# Mutating a minibinder against a DUF6894 domain-containing protein

The target is a DUF6894 domain-containing protein from the Rhizobium/Agrobacterium group.

Target sequence: MVKYFLNVDLKDGFIPDTEGLDFLNLERATAEVISGMRDIIVEHIQQGETLALRAISITDDAGHLISIVTLADAVNGFLPGIKVSGLG

Starting binder sequence: MSLKEIEKAYKELKQLVENIFKDIEAHPELAEEFANFIAKLIKKVAKEMLKEAETEEEKEEIRRLIKKLINYAYDYLKEKYGIEGFKELFN

This is the structural model for those sequences.
Amino acid sequence: MVKYFLNVDLKDGFIPDTEGLDFLNLERATAEVISGMRDIIVEHIQQGETLALRAISITDDAGHLISIVTLADAVNGFLPGIKVSGLG
Amino acid sequence: MSLKEIEKAYKELKQLVENIFKDIEAHPELAEEFANFIAKLIKKVAKEMLKEAETEEEKEEIRRLIKKLINYAYDYLKEKYGIEGFKELFN
């Protein structure tokens, strides 16, 4: 298990992760970030709210930047799980 | 799928597309990515609507409304962001 910190980069702000999360490896952490960003995108579209999210940076417990997952990364190839009434 | 259900699904799909327009306004550097996202959304919903249609009249109404929505999104993306290839995503 490796502890990674998932810091949120917003259009007008930055939210550091002060607790961190344990993952098997970086690949698992990256997959979880992409999945979570896609859920956020779907929710914002359904609610009609402006999406402020720009990226999530993955750092280690020494504060070293390991990876950046951008909004572009999350929307590329993405199909929404959006429920449209009348289609089930 | 009744004609009433088709119109309701169209209205909801149009609203989802318009919500994505708001995201493009917030992230104009991602306009092409969100345009691709819109095209995939329209294709997915159109396929599902056509699958549930029972008559040729229902299928023709779905095709008409989907073409109308594609033209609407194309005009918006072209006029606001200079994206001219949107319709090619439906070939």
């Amino acid at each position: 298990m490796v502890k990674y910190f998932l810091n949120v980069d917003l259009k007008d702000g930055f939210i550091p992760d002060t607790e961190g999360l344990d993952f098997l490896n970086l690949e698992r952490a990256t997959a979880e970030v992409i999945s979570g960003m896609r859920d956020i995108i779907v929710e914002h579209i359904q609610q009609g709210e402006t999406l402020a999210l720009r990226a999530i940076s993955i750092t280690d417990d020494a504060g070293h930047l390991i990876s950046i997952v951008t909004l572009a990364d999350a929307v590329n190839g993405f199909l929404p799980g959006i429920k449209v009434s009348g289609l089930g | 799928m009744s004609l009433k259900e088709i119109e309701k699904a169209y209205k909801e799909l149009k609203q989802l597309v318009e919500n994505i327009f708001k995201d493009i306004e917030a992230h104009p550097e991602l306009a092409e990515e969100f345009a691709n996202f819109i095209a995939k959304l329209i294709k997915k919903v159109a396929k599902e609507m056509l699958k549930e249609a029972e008559t040729e009249e229902e299928k023709e109404e779905i095709r008409r409304l989907i073409k109308k929505l594609i033209n609407y999104a194309y005009d918006y993306l072209k006029e606001k962001y200079g994206i001219e290839g949107f319709k090619e995503l439906f070939n």

All structures and binding effects here are computed estimates that only experiments could confirm.

## The loop between the binder's first two helices

The first candidate changes binder His27 to Phe, which is predicted to boost affinity greatly. The histidine, in the loop after helix 1, hydrogen-bonds to the backbone of target Leu51 and rests against Leu71. Phenylalanine gives up that bond but lies against the target's Lys11, Leu51, Ala52 and Arg54 as well as Leu71, and binder Asp23 now packs against target Leu51. The gain plausibly comes from engaging this mixed greasy and basic patch more fully than histidine does. This candidate becomes the parent, the design on which further mutations are made.

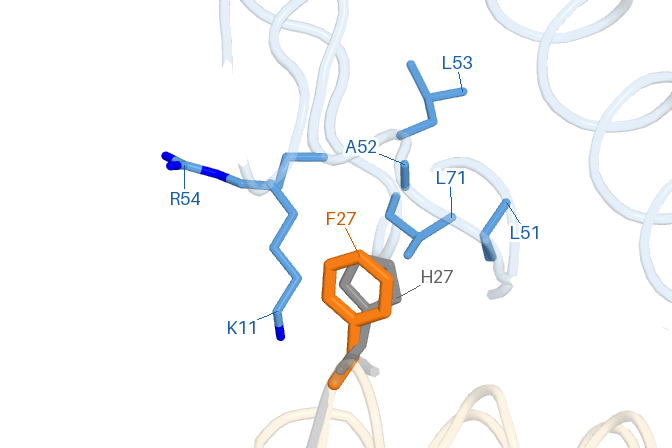
His27 to Phe, with the old side chain gray, the new one orange, and target residues including Lys11, Leu51, Arg54 and Leu71 blue. These views use one predicted model apiece and draw its polar contacts as dashes; only those that persist from model to model count as bonds in the text.

## Helix 2 and the target surface from Val75 to Leu87

The next candidate combines Ala26 to Glu with Phe37 to Met, and the computed effect on binding is favorable. At the end of helix 1, Glu26 keeps alanine's backbone hydrogen bond to target Lys11, adds a salt bridge to it and touches target Thr50. In helix 2, Met37 retains the ring's contacts with target Val75, Phe78 and Pro80 while trading Ile45 for Ile41. Binder Lys44 also picks up target Leu79. Either the charge pair or the flexible methionine could be responsible, and both mutations pass into the new parent.

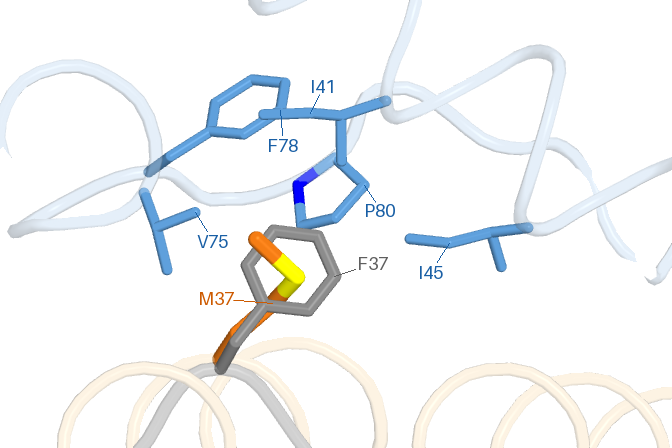
Phe37 to Met among target Ile41, Ile45, Val75, Phe78 and Pro80.

Against this parent, Met37 to Arg is predicted to give a much poorer binder. The complex cannot be modelled reliably, so there are no new contacts to interpret. Methionine sits among nonpolar target side chains, and burying a charge there would presumably be costly.

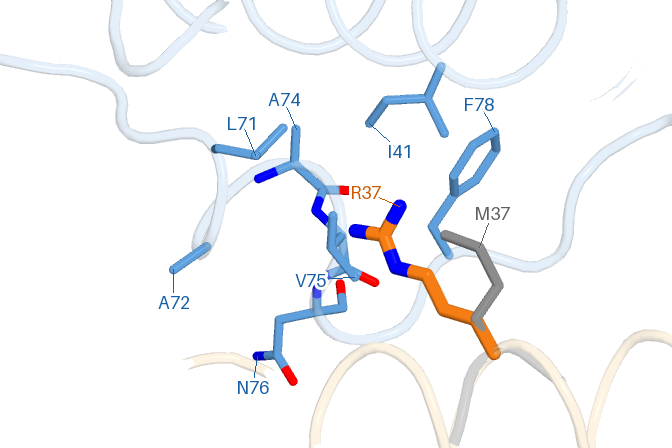
Met37 to Arg, overlaid on the parent's pose, near target Ile41, Leu71, Val75 and Phe78.

Lys44 to Asn together with Glu52 to Asp is expected to make the binder far looser. Both shorten side chains on helix 2. Asn44 still touches target Leu79 but lacks lysine's hydrogen bond to the backbone of target Ile82, while Asp52 keeps glutamate's contact with target Leu87. Lost reach at position 44 is a reasonable suspect, although the pair cannot be separated.

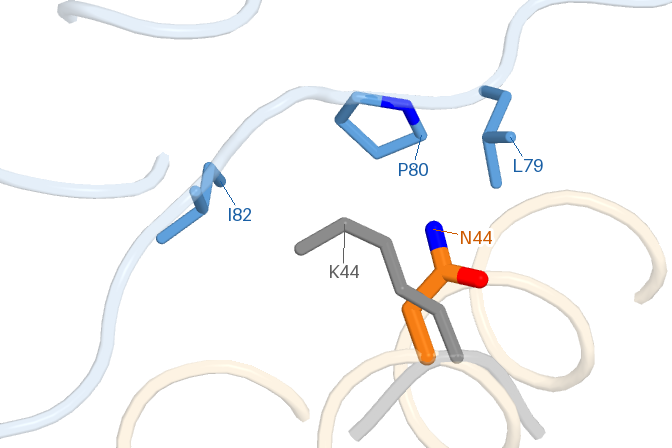
Lys44 to Asn beside target Leu79, Pro80 and Ile82.

Incorporating Met37 to Trp is predicted to reduce affinity sharply. The indole keeps methionine's partners, adds target Ile45 and hydrogen-bonds to the backbone of target Phe78. Farther along the helix, however, binder Met49 and Glu52 both let go of target Leu87. The bulky ring may gain its local contacts at the expense of how the whole helix sits.

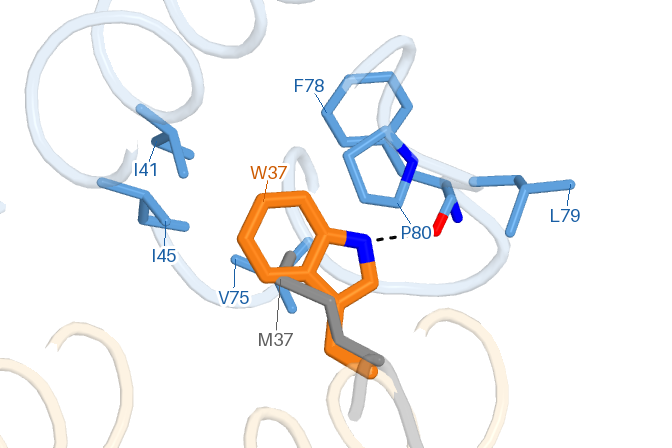
Met37 to Trp among target Ile41, Ile45, Val75, Phe78 and Pro80.

## Helix 1 opposite target Ile45 and Ser85

The modelled effect of Asn19 to Leu on binding is strongly detrimental. Binder Asn19 hydrogen-bonds to the backbone of target Ile45, near the end of a helix, and lies against Ile45 and Gly48. Leucine is similar in size but has no amide, and keeps only the packing with Ile45. Binder Leu16 and Asp23 also lose contact with target Ile45 and Leu51, respectively, suggesting that the asparagine holds helix 1 in register.

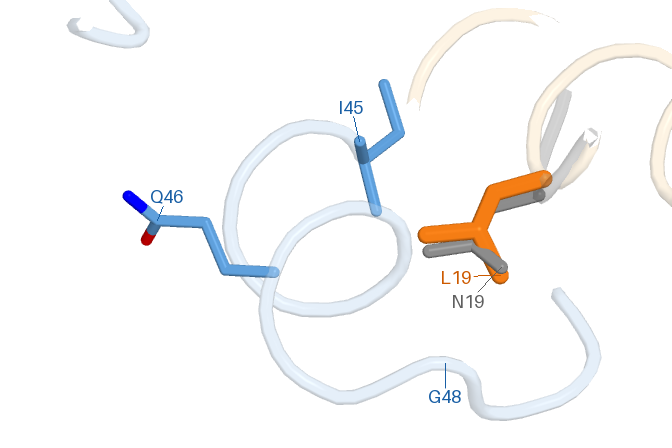
Asn19 to Leu beside target Ile45, Gln46 and Gly48.

Glu12 to Arg with Glu48 to Ala is predicted to leave a poorer binder than the parent. Binder Glu12 hydrogen-bonds to both the backbone and side chain of target Ser85. Arginine instead bonds to the backbone of target Gln46 and leans on Val84. On helix 2, Ala48 keeps target Leu87 but loses Gly88. Leaving Ser85 may be the larger cost, but either mutation could contribute.

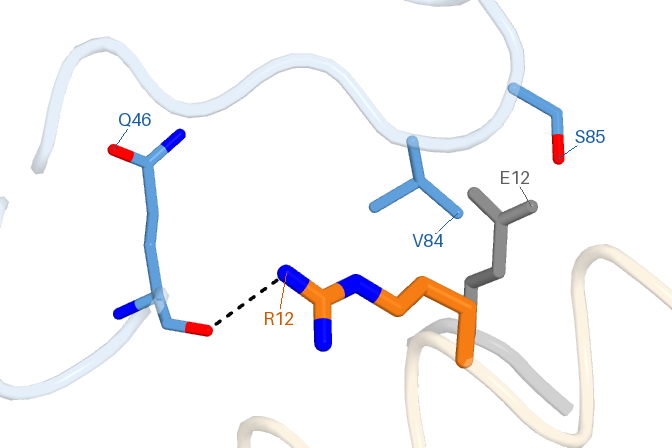
Glu12 to Arg with target Gln46, Val84 and Ser85.

Asn19 to Trp is expected to make the binder much looser. The ring spreads over target Ile45, Gln46 and Gly48, but the hydrogen bond to the Ile45 backbone is gone. Leucine loses the same bond, so it seems that nonpolar surface, modest or large, cannot replace a well-placed amide here.

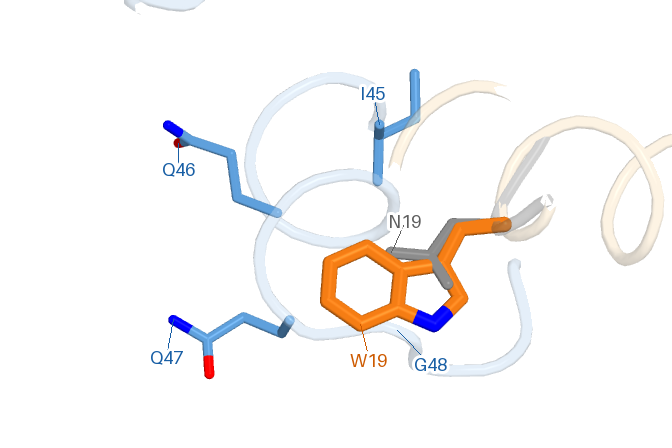
Asn19 to Trp beside target Ile45, Gln46, Gln47 and Gly48.

## The connecting loop and target Arg54

Incorporating Phe27 to Asp is predicted to leave affinity about the same. The ring's contacts with target Lys11, Leu51 and Leu71 disappear, as does the backbone hydrogen bond from binder Glu26 to Lys11. In exchange, aspartate forms a salt bridge with target Arg54. This patch apparently accepts either aromatic packing or a complementary charge. The parent keeps Phe27.

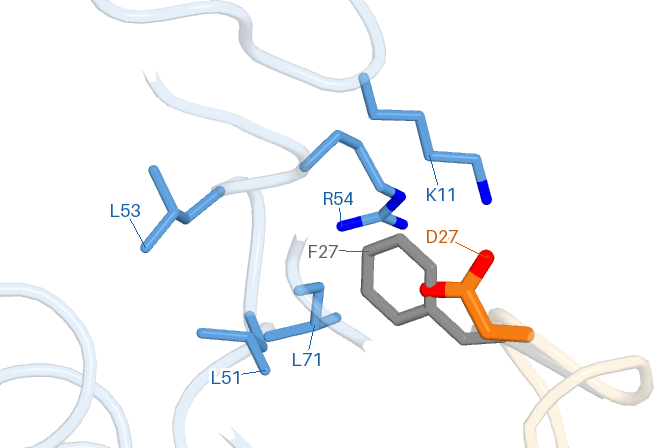
Phe27 to Asp among target Lys11, Leu51, Arg54 and Leu71.

## The target loop from Phe78 to Ser85

Pairing Glu12 to Thr with Met37 to Leu has a strongly detrimental effect on computed binding. Thr12 touches target Val84 but makes none of glutamate's hydrogen bonds to Ser85. Leu37 keeps target Phe78 and Pro80 while losing Ile41 and Val75, and binder Glu48 and Glu52 come away from target Leu87. Both replacements are shorter and branched, and either may lack the necessary reach.

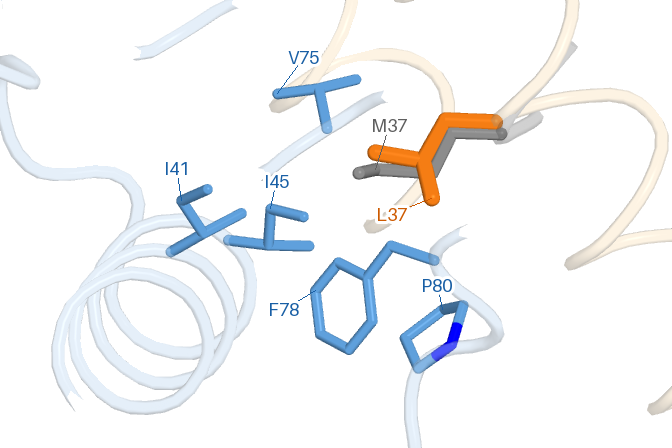
Met37 to Leu among target Ile41, Val75, Phe78 and Pro80.

Against the parent, Glu12 to Gln is predicted to give a poorer binder. Glutamine reproduces the hydrogen bonds and packing with target Ser85, so the local contacts do not explain the result. The visible loss is elsewhere, in the bond from binder Lys44 to the backbone of target Ile82. The negative charge at position 12 may itself matter.

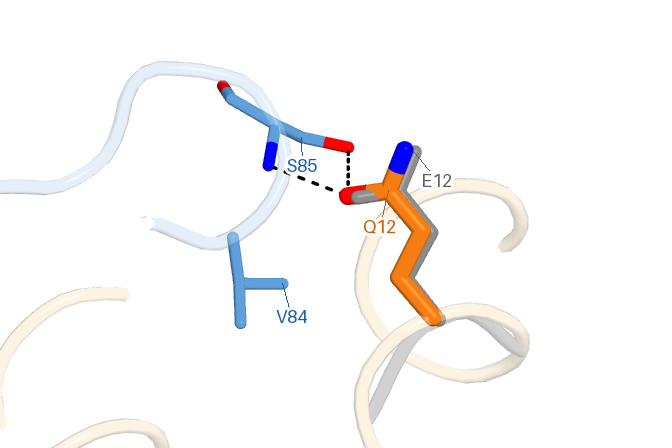
Glu12 to Gln beside target Val84 and Ser85.

## The end of helix 1 and the target loop around Leu51

Asp23 to Gln is expected to make the binder tighter. In the parent, Asp23 simply rests against target Leu51. Glutamine keeps that contact and hydrogen-bonds to the backbone of target Glu49 and Leu51, while binder Glu26 settles against target Lys11. Being a carbon longer, and able to donate as well as accept hydrogen bonds, glutamine probably suits this exposed backbone better. This candidate becomes the parent.

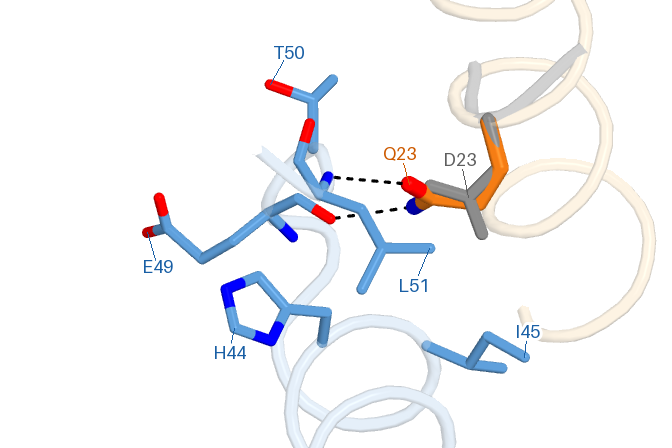
Asp23 to Gln near target Glu49, Thr50 and Leu51.

Incorporating Glu26 to Trp is predicted to reduce affinity. Tryptophan preserves the backbone hydrogen bond to target Lys11 and the packing with Lys11 and Thr50, and even bonds to the backbone of target Leu51. It forfeits the salt bridge, though, and a large neutral ring may be a poor exchange for a charge pair at this polar site.

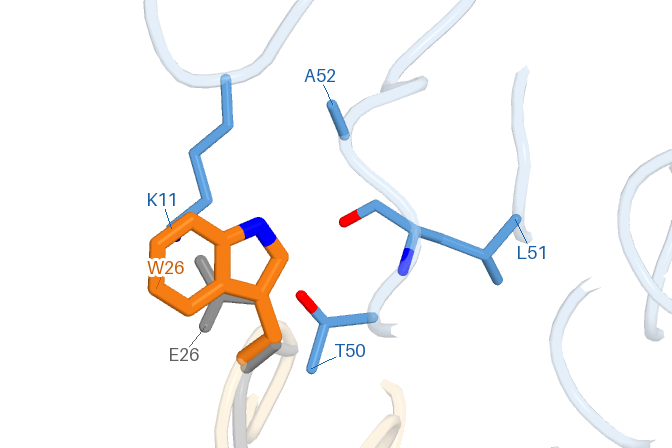
Glu26 to Trp near target Lys11, Thr50 and Leu51.

## The nonpolar patches at target Phe78 and Leu87

The computed effect of Met37 to His on binding is severely detrimental. Histidine stays against target Phe78 and Pro80 but loses Val75, and binder Lys40 and Glu52 lose target Gly77 and Leu87, respectively. A rigid, polar ring probably fits this greasy surface less well than a pliable thioether.

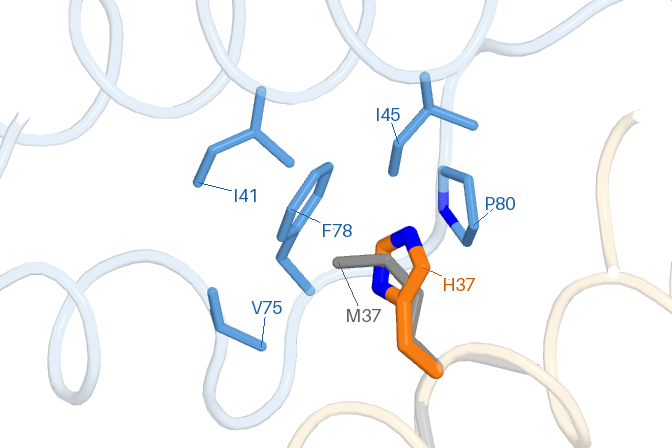
Met37 to His among target Val75, Phe78 and Pro80.

Leu13 to Lys with Met49 to Arg is predicted to leave a far poorer binder. Position 13 only grazes the target, at Val84 before and Gly88 after. Binder Met49 lies against target Leu87, whereas arginine finds no stable partner, and binder Glu12 loses its whole grip on target Ser85. Replacing nonpolar side chains with positive charges may unseat this end of the target, though neither mutation is tested alone.

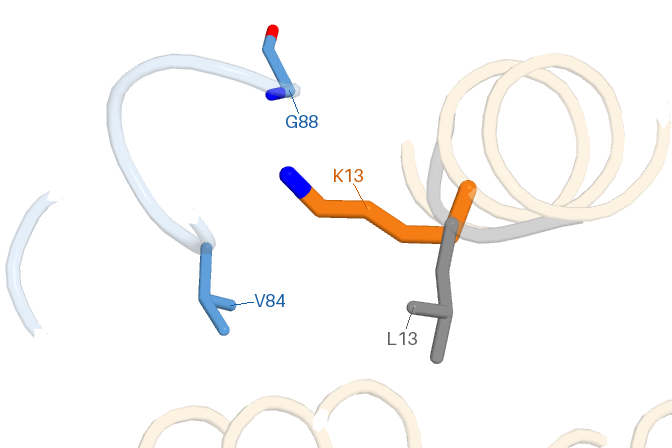
Leu13 to Lys with target Val84 and Gly88.

## The charged edge at target Lys11 and Asp12

Glu26 to Arg is expected to make the binder neither appreciably tighter nor looser. Arginine keeps the backbone hydrogen bond and packing with target Lys11, loses Thr50, and forms its salt bridge with target Asp12 instead. With opposite charges side by side on the target, either sign appears to find a partner, which neutral tryptophan cannot do. The parent keeps Glu26.

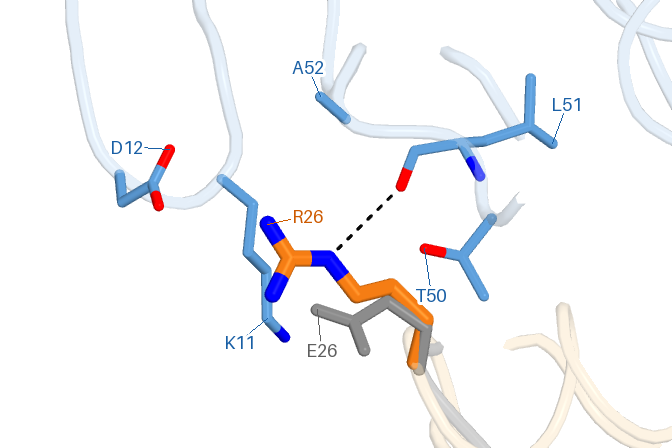
Glu26 to Arg near target Lys11, Asp12 and Thr50.

## Helix 2 opposite target Pro80

Incorporating Met37 to Tyr and Met49 to Phe is predicted to reduce affinity greatly. Tyr37 keeps target Phe78 but exchanges Val75 and Pro80 for Ile45 and Ile82, while Phe49 still meets target Leu87. Binder Lys40, Lys44 and Glu48 lose contacts along the target loop. Added bulk at either position could be shifting helix 2 against it.

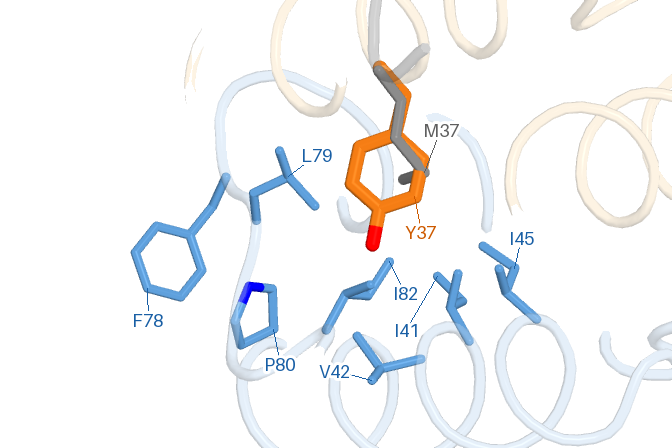
Met37 to Tyr among target Ile45, Phe78, Pro80 and Ile82.

The modelled effect of Leu41 to Lys on binding is roughly neutral. Binder Leu41 only brushes target Leu79 and Pro80. Lysine lies along Leu79 and hydrogen-bonds to the backbone of target Pro80, Ile82 and Gly88. However, binder Lys44 loses its own bond to Ile82, and Met37 loses target Val75, so gains and losses may cancel. Leu41 stays.

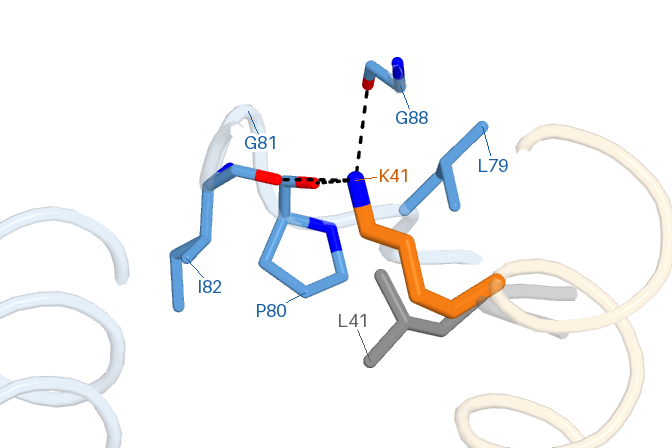
Leu41 to Lys near target Leu79, Pro80, Ile82 and Gly88.

Against the parent, Met37 to Phe, which restores the starting residue, is predicted to give a poorer binder. The ring keeps target Phe78 and Pro80 and gains Ile45 and Ile82, but loses Val75. Binder Lys40, Lys44 and Glu52 lose target Gly77, Leu79 and Leu87, respectively. This isolates a preference for methionine in the present parent, perhaps because its flexibility lets the rest of helix 2 stay seated.

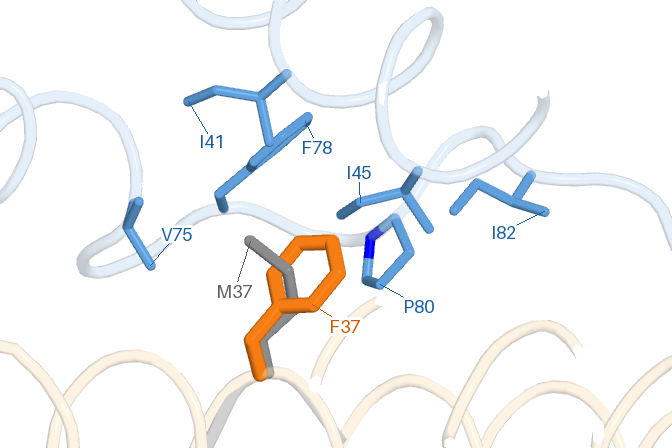
Met37 to Phe among target Ile45, Val75, Phe78, Pro80 and Ile82.

## The whole interface

The best design overall carries Asp23 to Gln, Ala26 to Glu, His27 to Phe and Phe37 to Met. It is predicted to bind far better than the starting design, and its interface is modelled with confidence.

Final binder sequence: MSLKEIEKAYKELKQLVENIFKQIEEFPELAEEFANMIAKLIKKVAKEMLKEAETEEEKEEIRRLIKKLINYAYDYLKEKYGIEGFKELFN

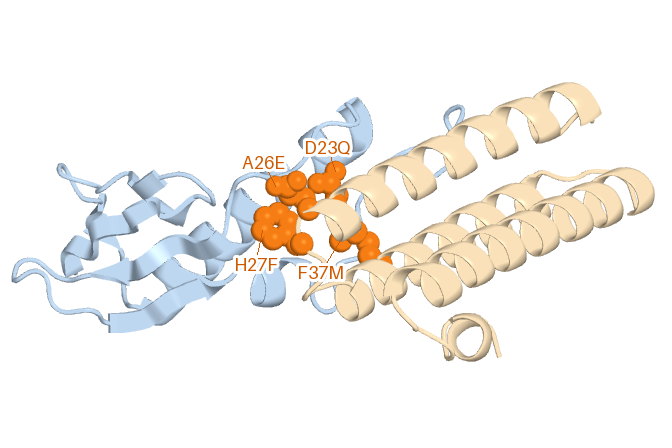
The final complex, with the target pale blue, the binder pale orange and the side chains that differ from the start as orange spheres.

The predictions favor a flexible nonpolar center flanked by polar side chains that reach the target's backbone. At binder position 37, facing target Val75, Phe78 and Pro80, they prefer methionine to every aromatic or charged replacement tried. Along helix 1 they favor Asn19 for the backbone of target Ile45, Gln23 for that of Glu49 and Leu51, and Glu12 for Ser85. Binder Lys44 and Met49 also look worth keeping, for target Ile82 and Leu87, though that evidence comes from paired mutations.

There is more freedom at binder position 26, which takes either charge, at 27, where phenylalanine and aspartate fare alike, and at 41, which tolerates lysine. What the predictions discourage is removing the amide at 19, neutralizing the charge at 12, or placing large rings at 19, 26 or 37, where extra local contact comes with the loss of a hydrogen bond, a salt bridge or packing farther along the helix.